The starting design was an 81-residue helical minibinder that laid its third helix across a largely helical face of the bacterial protein GatB/Yqey.

Target sequence: MLRPQLNDALKTAMLSKDSRVVSTVRLILAALKDRDIAARSRGVMDGISDDEILQMLQSMIKQRRESISLYEQGGRLELAQQEQDEIAIIERFLPRQLNEAEMTEAVSAVIAELGAGGIKDMGRVMASLKERHAGTMDFTKASALTKKLLGG

Starting design: QSEIERAYKKIMEEVLASGLPPSKLFAKFEEEVAKYNKANGLDNEDLLDDETLLQRRTGLRKVQMMLAIAIFKKERELRNQ

Folding the sequences together gives this model.
Amino acid sequence: MLRPQLNDALKTAMLSKDSRVVSTVRLILAALKDRDIAARSRGVMDGISDDEILQMLQSMIKQRRESISLYEQGGRLELAQQEQDEIAIIERFLPRQLNEAEMTEAVSAVIAELGAGGIKDMGRVMASLKERHAGTMDFTKASALTKKLLGG
Amino acid sequence: QSEIERAYKKIMEEVLASGLPPSKLFAKFEEEVAKYNKANGLDNEDLLDDETLLQRRTGLRKVQMMLAIAIFKKERELRNQ
């Protein structure tokens, strides 16, 4: 259960006076609260699921990686380092990420299992990947790979 | 878009228009953001509620990225003349 884990991590970070971890986990919890409120319009009244929390954490990491690229191009290495530190903290709440070889194997396996033969099958393949690999797969990279394999 | 993000964008626009060399623009931006934060009770994250913390951090990140792009363009233009 990710919610108790996040709350416990905040408590631990406050007791150890680790200000970077406190700040980052507070930001995670604030984003989670925002997602919970937004989910009410979809009829989700008890908060988003662990899979949705994992996807939120991945989005937070993706956003920071984009910032790092821009900060490095602009010579703002201290800002890039701050983003890298936050990513490392967020990653503590994610399962191990699939590497490129593992992702290729997983995508190929789903394509074979579903009998997918072309770009028209993209949605089916991606839905299955998200169901099976929530929190472990970079779905931006997986989407590009799936498109390539299906007809690219 | 939060009121905080709009304020940071305005600060960024004023800093970009200041005539300072590109190498000093981030330092000036950070100085003006710090003044804004202090004047508006945003300077100590420990005292902010979760919504305000999220707005401040998200708004700052977005505007810092916009500023980094703008500085990169100015530096490239000076180099290429």
């Amino acid at each position: 259960m990710l919610r108790p884990q996040l709350n416990d991590a905040l408590k631990t970070a406050m007791l150890s006076k680790d200000s970077r971890v406190v700040s980052t986990v507070r930001l995670i919890l604030a984003a989670l609260k925002d997602r919970d409120i937004a989910a009410r319009s979809r009829g989700v009244m008890d908060g988003i699921s662990d899979d949705e929390i994992l996807q939120m954490l991945q989005s937070m990491i993706k956003q920071r990686r984009e910032s790092i690229s821009l900060y490095e191009q602009g010579g703002r290495l201290e800002l890039a380092q701050q983003e890298q530190d936050e990513i490392a903290i967020i990653e503590r709440f994610l399962p191990r990420q699939l590497n490129e070889a593992e992702m290729t194997e997983a995508v190929s396996a789903v394509i074979a299992e579903l009998g997918a033969g072309g770009i028209k099958d993209m949605g089916r393949v991606m839905a299955s990947l998200k169901e099976r690999h929530a929190g472990t797969m970079d779905f931006t990279k997986a989407s590009a790979l799936t498109k390539k394999l299906l007809g690219g | 878009q939060s009121e905080i993000e709009r304020a940071y964008k305005k600060i960024m626009e004023e800093v970009l228009a200041s005539g300072l060399p590109p190498s000093k623009l981030f330092a000036k931006f950070e100085e003006e953001v710090a003044k804004y934060n202090k004047a508006n009770g945003l300077d100590n994250e420990d005292l902010l509620d979760d919504e305000t913390l999220l707005q401040r951090r998200t708004g700052l990140r977005k505007v810092q990225m916009m500023l980094a792009i703008a500085i990169f363009k100015k530096e490239r233009e000076l180099r290429n003349q």

At one end of the site, the binder's loop residues Glu45 and Leu48, together with Asp50 and Leu53, gathered around target Arg26, while binder Leu54 rested on target Ala30, Ala31 and Asp34. In the middle, binder Arg57 paired with target Glu86, and binder Arg61 with target Glu83 and Glu86. Farther along, binder Gln64, Met65, Ile69 and Phe72 covered the target helix from Ser67 to Gln73, and Phe26 and Glu30 of the binder's second helix met target Arg76. All structures and binding changes described here were computed, not measured.

The L53W mutant showed no predicted gain or loss against the start. Leucine had leaned on target Arg26, and the larger tryptophan spread onto Ser23 and Leu27 as well. However, the backbone hydrogen bonds from binder Glu45 and Leu48 to target Arg26 disappeared, so the added surface may have been paid for in the loop. Leu53 stayed.

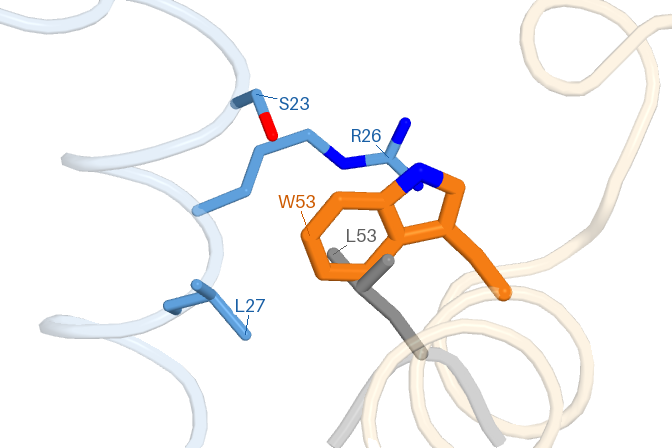
L53W beside target Ser23, Arg26 and Leu27, with the old side chain in gray, the new one in orange and target residues in blue. In every panel, a dashed line is a polar contact in that particular model; the text follows the consensus of the predictions, so the two can differ.

L53D gave a far worse predicted binder. The mutant could not be placed on the target with any confidence, leaving no new contacts to interpret. Aspartate is short and a poor helix former, so it may have unsettled the start of the third helix, where leucine had met target Arg26. The edit was dropped.

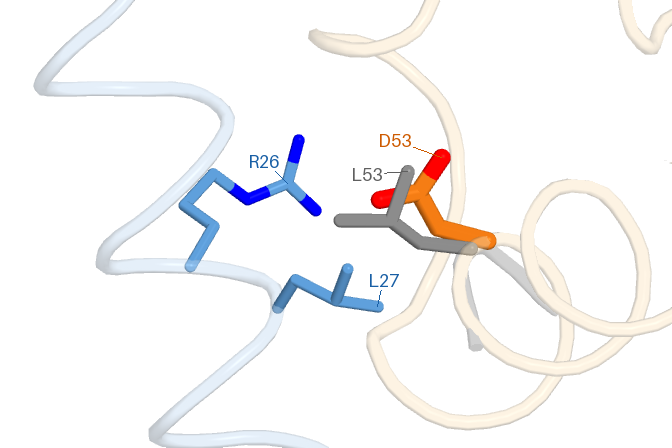
L53D laid onto the earlier design's pose, with target Arg26 and Leu27.

The F72H mutant was expected to bind the target about as well as the start. Phenylalanine, late in the third helix, had lain against target Gln73, whereas histidine found no lasting partner. That contact at the rim apparently contributed little, and the design kept Phe72.

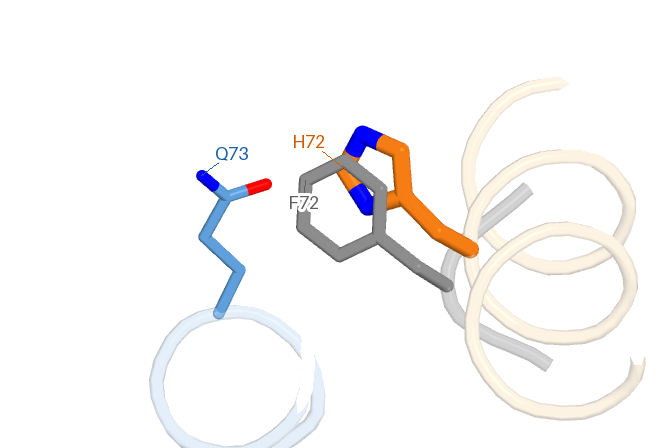
F72H, shown with target Gln73.

Q64R was a large predicted improvement on the start. Glutamine had rested on target Tyr71, and arginine kept that contact while reaching target Leu79 too. Arginine has a long hydrocarbon stem and a flat head, both able to lie against aromatic or aliphatic side chains, and the added reach probably explains the gain. Binder Glu30 meanwhile lost both its salt bridge to target Arg76 and its unfavorable approach to target Glu78. This became the best design so far.

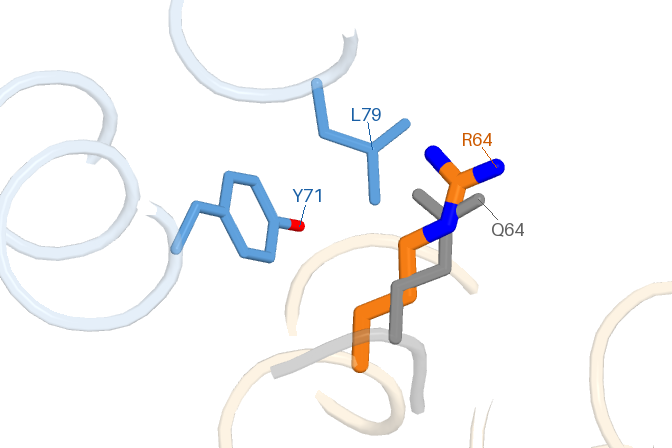
Q64R with target Tyr71 and Leu79.

Set against the best design so far, the L54R mutant was far inferior in predicted binding. Leucine had covered target Ala30, Ala31 and Asp34. Arginine kept Ala30 and formed a salt bridge with Asp34, but gave up Ala31, and binder Asp50 lost its contact with target Ala30. Neighboring alanines offer a shallow nonpolar patch, and an exposed ion pair seemed a poor exchange for covering it. Leu54 stayed.

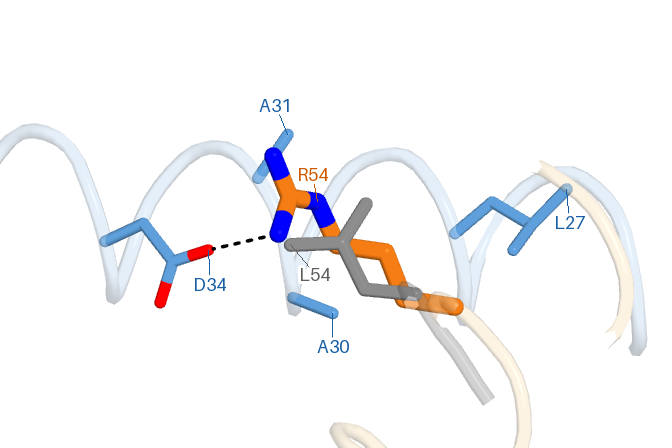
L54R with target Leu27, Ala30, Ala31 and Asp34.

The D49P mutant brought neither gain nor loss in computed binding. This position lies in the binder's loop just before the third helix, and aspartate and proline alike only grazed target Arg26. The loop seemed to tolerate a stiffer, uncharged residue without benefiting, and the edit was not kept.

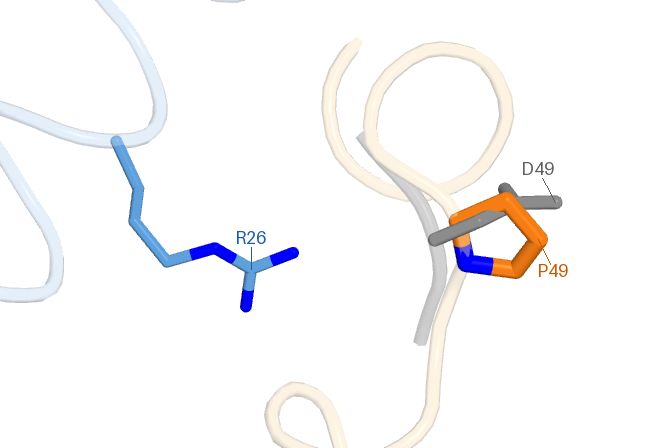
D49P near target Arg26.

R64I made a much worse binder in the prediction. Isoleucine still touched target Tyr71 but lost the arginine's contact with target Leu79. The salt bridge from binder Glu30 to target Arg76 returned, and binder Leu53 picked up target Leu27, without making up the loss. Since glutamine had also missed Leu79, reach looked more important here than simple hydrophobicity. The binder kept Arg64.

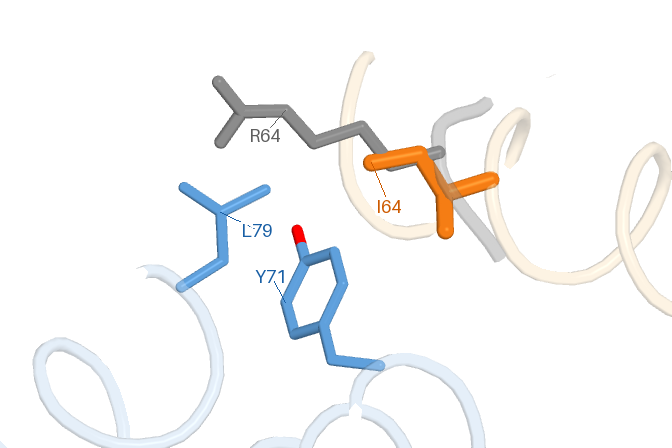
R64I with target Tyr71 and Leu79.

The L54S mutant was predicted to bind the target far more weakly. Where leucine had sat on target Ala30, Ala31 and Asp34, the small serine merely brushed Leu27 and Ala30, and binder Asp50 again came away from target Ala30. A long charged residue and a small polar one had now both done badly, suggesting a need for nonpolar bulk. Leucine was retained.

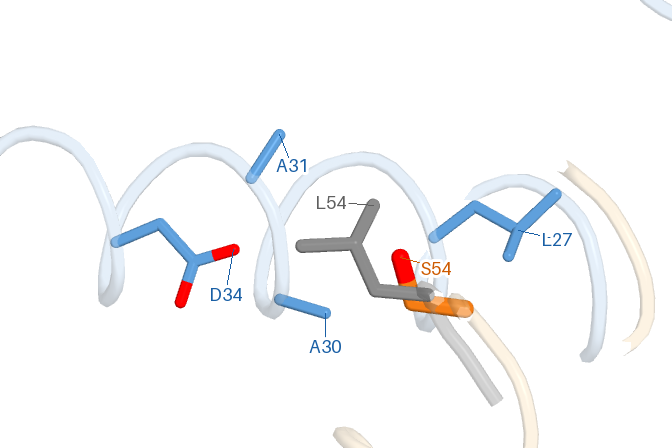
L54S with target Leu27, Ala30, Ala31 and Asp34.

R61E was a computed step back from the best design so far. The binder's arginine had bridged to target Glu83 and Glu86, though close to the like charge of target Arg64. Glutamate kept a contact with target Gln63 and hydrogen-bonded to Ser67, but lost both bridges and put a negative charge beside Glu83, a plausible source of the penalty. Binder Arg57 gained a bridge to target Glu83, while nearing target Arg64 and losing its hydrogen bond to Ser23. The edit was dropped.

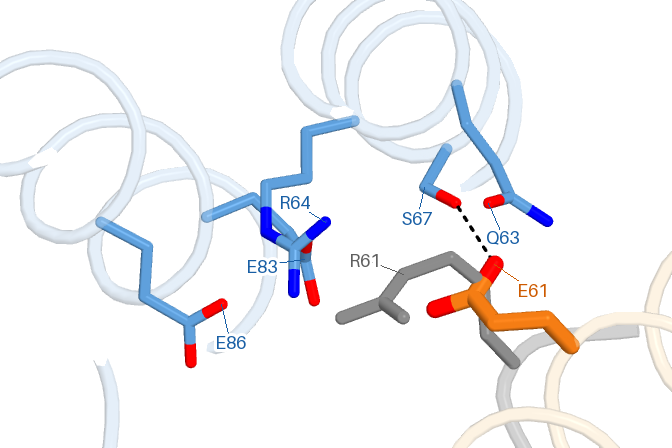
R61E among target Gln63, Arg64, Ser67, Glu83 and Glu86.

The A27D mutant was a keeper, predicted to bind the target better. Alanine, on the binder's second helix, had made no consistent contact, whereas aspartate formed a salt bridge with Arg76 in a target loop. That arginine had lost its pairing with binder Glu30 when Q64R came in, so a fresh acidic partner probably helped. Binder Phe72 also settled against target Leu70, Gln73 and Gly74. The best design so far now carried Q64R+A27D.

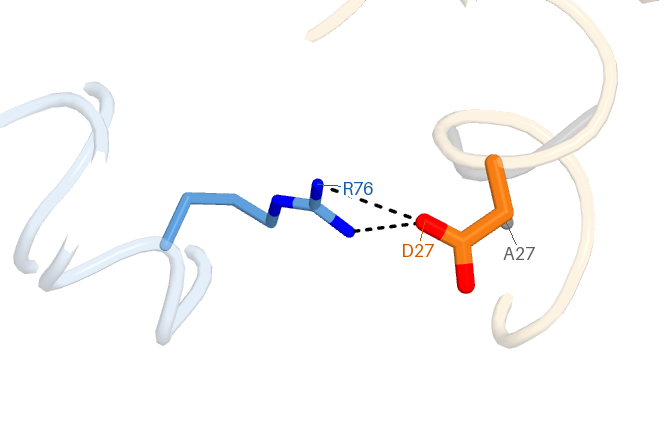
A27D with target Arg76.

D49S made no appreciable change in modelled binding. Serine, like the aspartate it replaced, only skimmed target Arg26, and binder Phe72 slipped off target Leu70 at no evident cost. Together with the proline result, this suggested that the side chain at this loop position mattered little. Asp49 stayed.

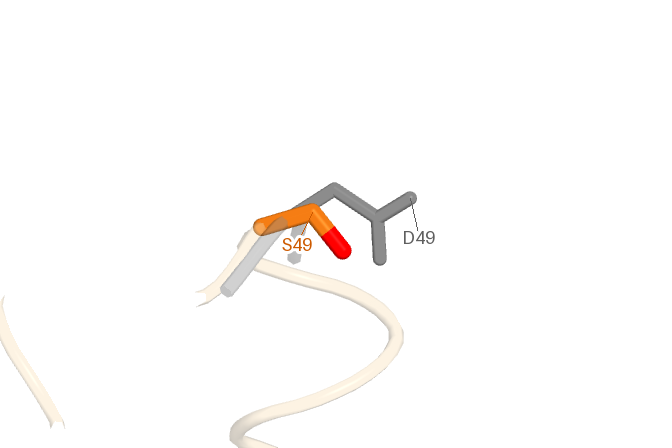
D49S on the binder, with no target residue close enough to be drawn.

The A39E mutant was expected to bind about as well as the best design so far. Neither alanine nor glutamate at this position in the second helix made sustained contact with the target, so the new charge presumably had nothing there to attract or repel. The edit was not carried forward.

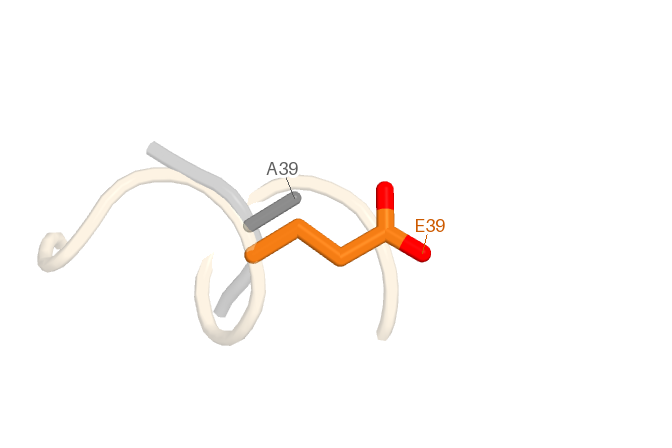
A39E on the binder, with no target residue near enough to show.

A68L was a predicted improvement on the best design so far. Alanine, on the third helix, had hardly reached target Leu70, while leucine lay against both Leu70 and Tyr71. It likely filled spare room over these hydrophobic side chains while remaining comfortable in a helix. Binder Leu53 also gained contact with target Leu27, and binder Arg61 with target Ser67. The edit was carried forward with Q64R+A27D.

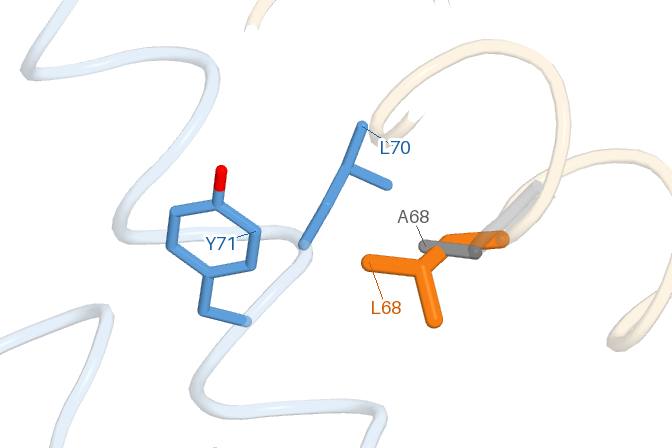
A68L with target Leu70 and Tyr71.

Compared with that design, the D50N mutant was indistinguishable in predicted binding. Aspartate, at the start of the third helix, had formed a salt bridge with target Arg26. Asparagine hydrogen-bonded to the same arginine and lay against it, so a neutral polar partner appeared sufficient. Asp50 remained.

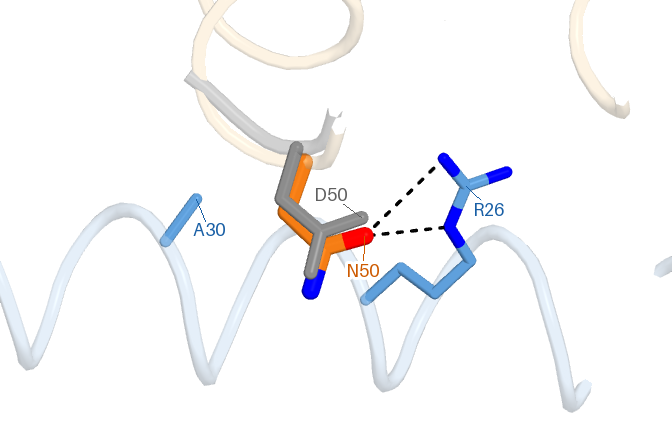
D50N with target Arg26 and Ala30.

The L53E mutant came out with no computed gain or loss and was not kept. Leucine had rested on target Arg26 and Leu27, which glutamate only brushed, and binder Arg57 gained a bridge to target Glu83 while approaching target Arg64. Neither negative charge nor lost packing alone therefore explains the earlier L53D result. Glutamate's greater length and better fit to a helix may matter, as may the edits acquired in between.

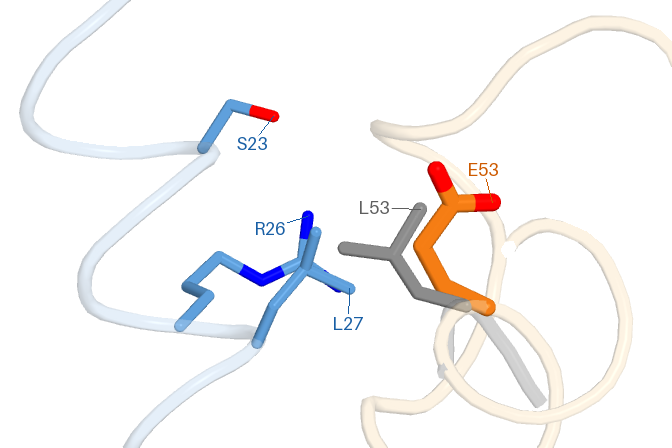
L53E with target Ser23, Arg26 and Leu27.

R61V left predicted binding essentially unchanged. Valine gave up the bridges to target Glu83 and Glu86 and made only glancing contact with Ser67 and Tyr71, but it also removed a positive charge from beside target Arg64. Binder Arg57 took up target Glu83 and neared target Arg64, and binder Glu45 hydrogen-bonded to target Ser23. Arg57 had shifted similarly in R61E, so that penalty more likely came from adding an acid than from losing the bridges. Arg61 stayed.

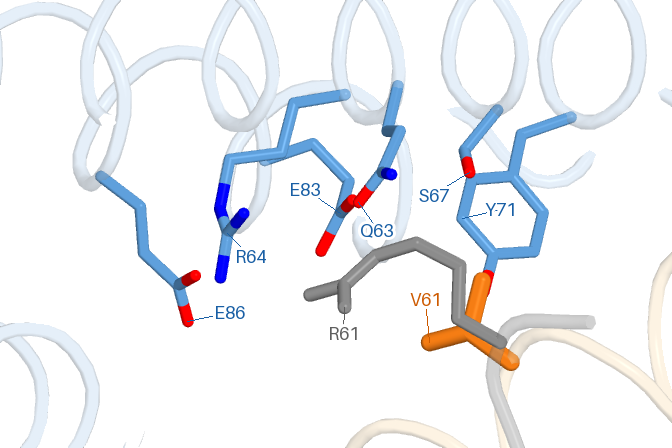
R61V among target Gln63, Arg64, Ser67, Tyr71, Glu83 and Glu86.

The best design overall was A27D+Q64R+A68L, which had a confidently modelled interface and was predicted to bind far better than the start.

Final design: QSEIERAYKKIMEEVLASGLPPSKLFDKFEEEVAKYNKANGLDNEDLLDDETLLQRRTGLRKVRMMLLIAIFKKERELRNQ

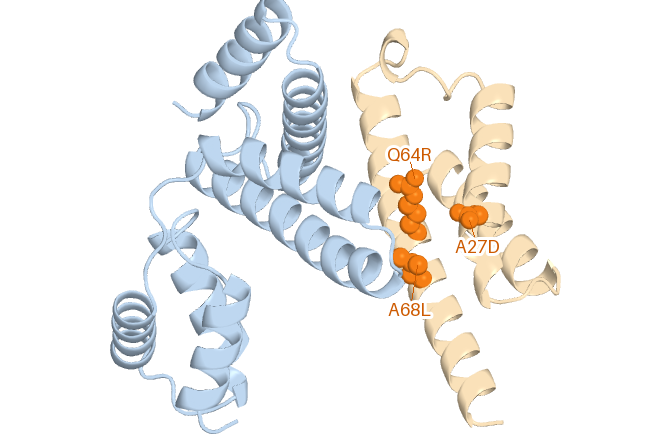
The whole final complex, with the target in pale blue, the binder in pale orange and the side chains that differ from the start as orange spheres.

Against this target, the predictions favor a helix anchored on two largely nonpolar patches. One, around target Leu27, Ala30 and Ala31, suits leucine at binder position 54. The other, around target Leu70, Tyr71 and Leu79, suits a long side chain such as arginine at binder position 64 and leucine at 68. An aspartate at binder position 27 adds a salt bridge to target Arg76. Binder Phe26, Arg57, Met65 and Ile69 also line the interface, but were never varied.

The predictions argue against arginine or serine at binder position 54, shorter residues at 64 that miss target Leu79, glutamate at 61 beside target Glu83, and aspartate at 53. They were indifferent to the edits tried at binder positions 39, 49, 50 and 72, to tryptophan or glutamate at 53, and to valine at 61. Several salt bridges could be given up at no predicted cost, so the favored design covers both nonpolar patches first and adds charge pairs where they take none of that packing away.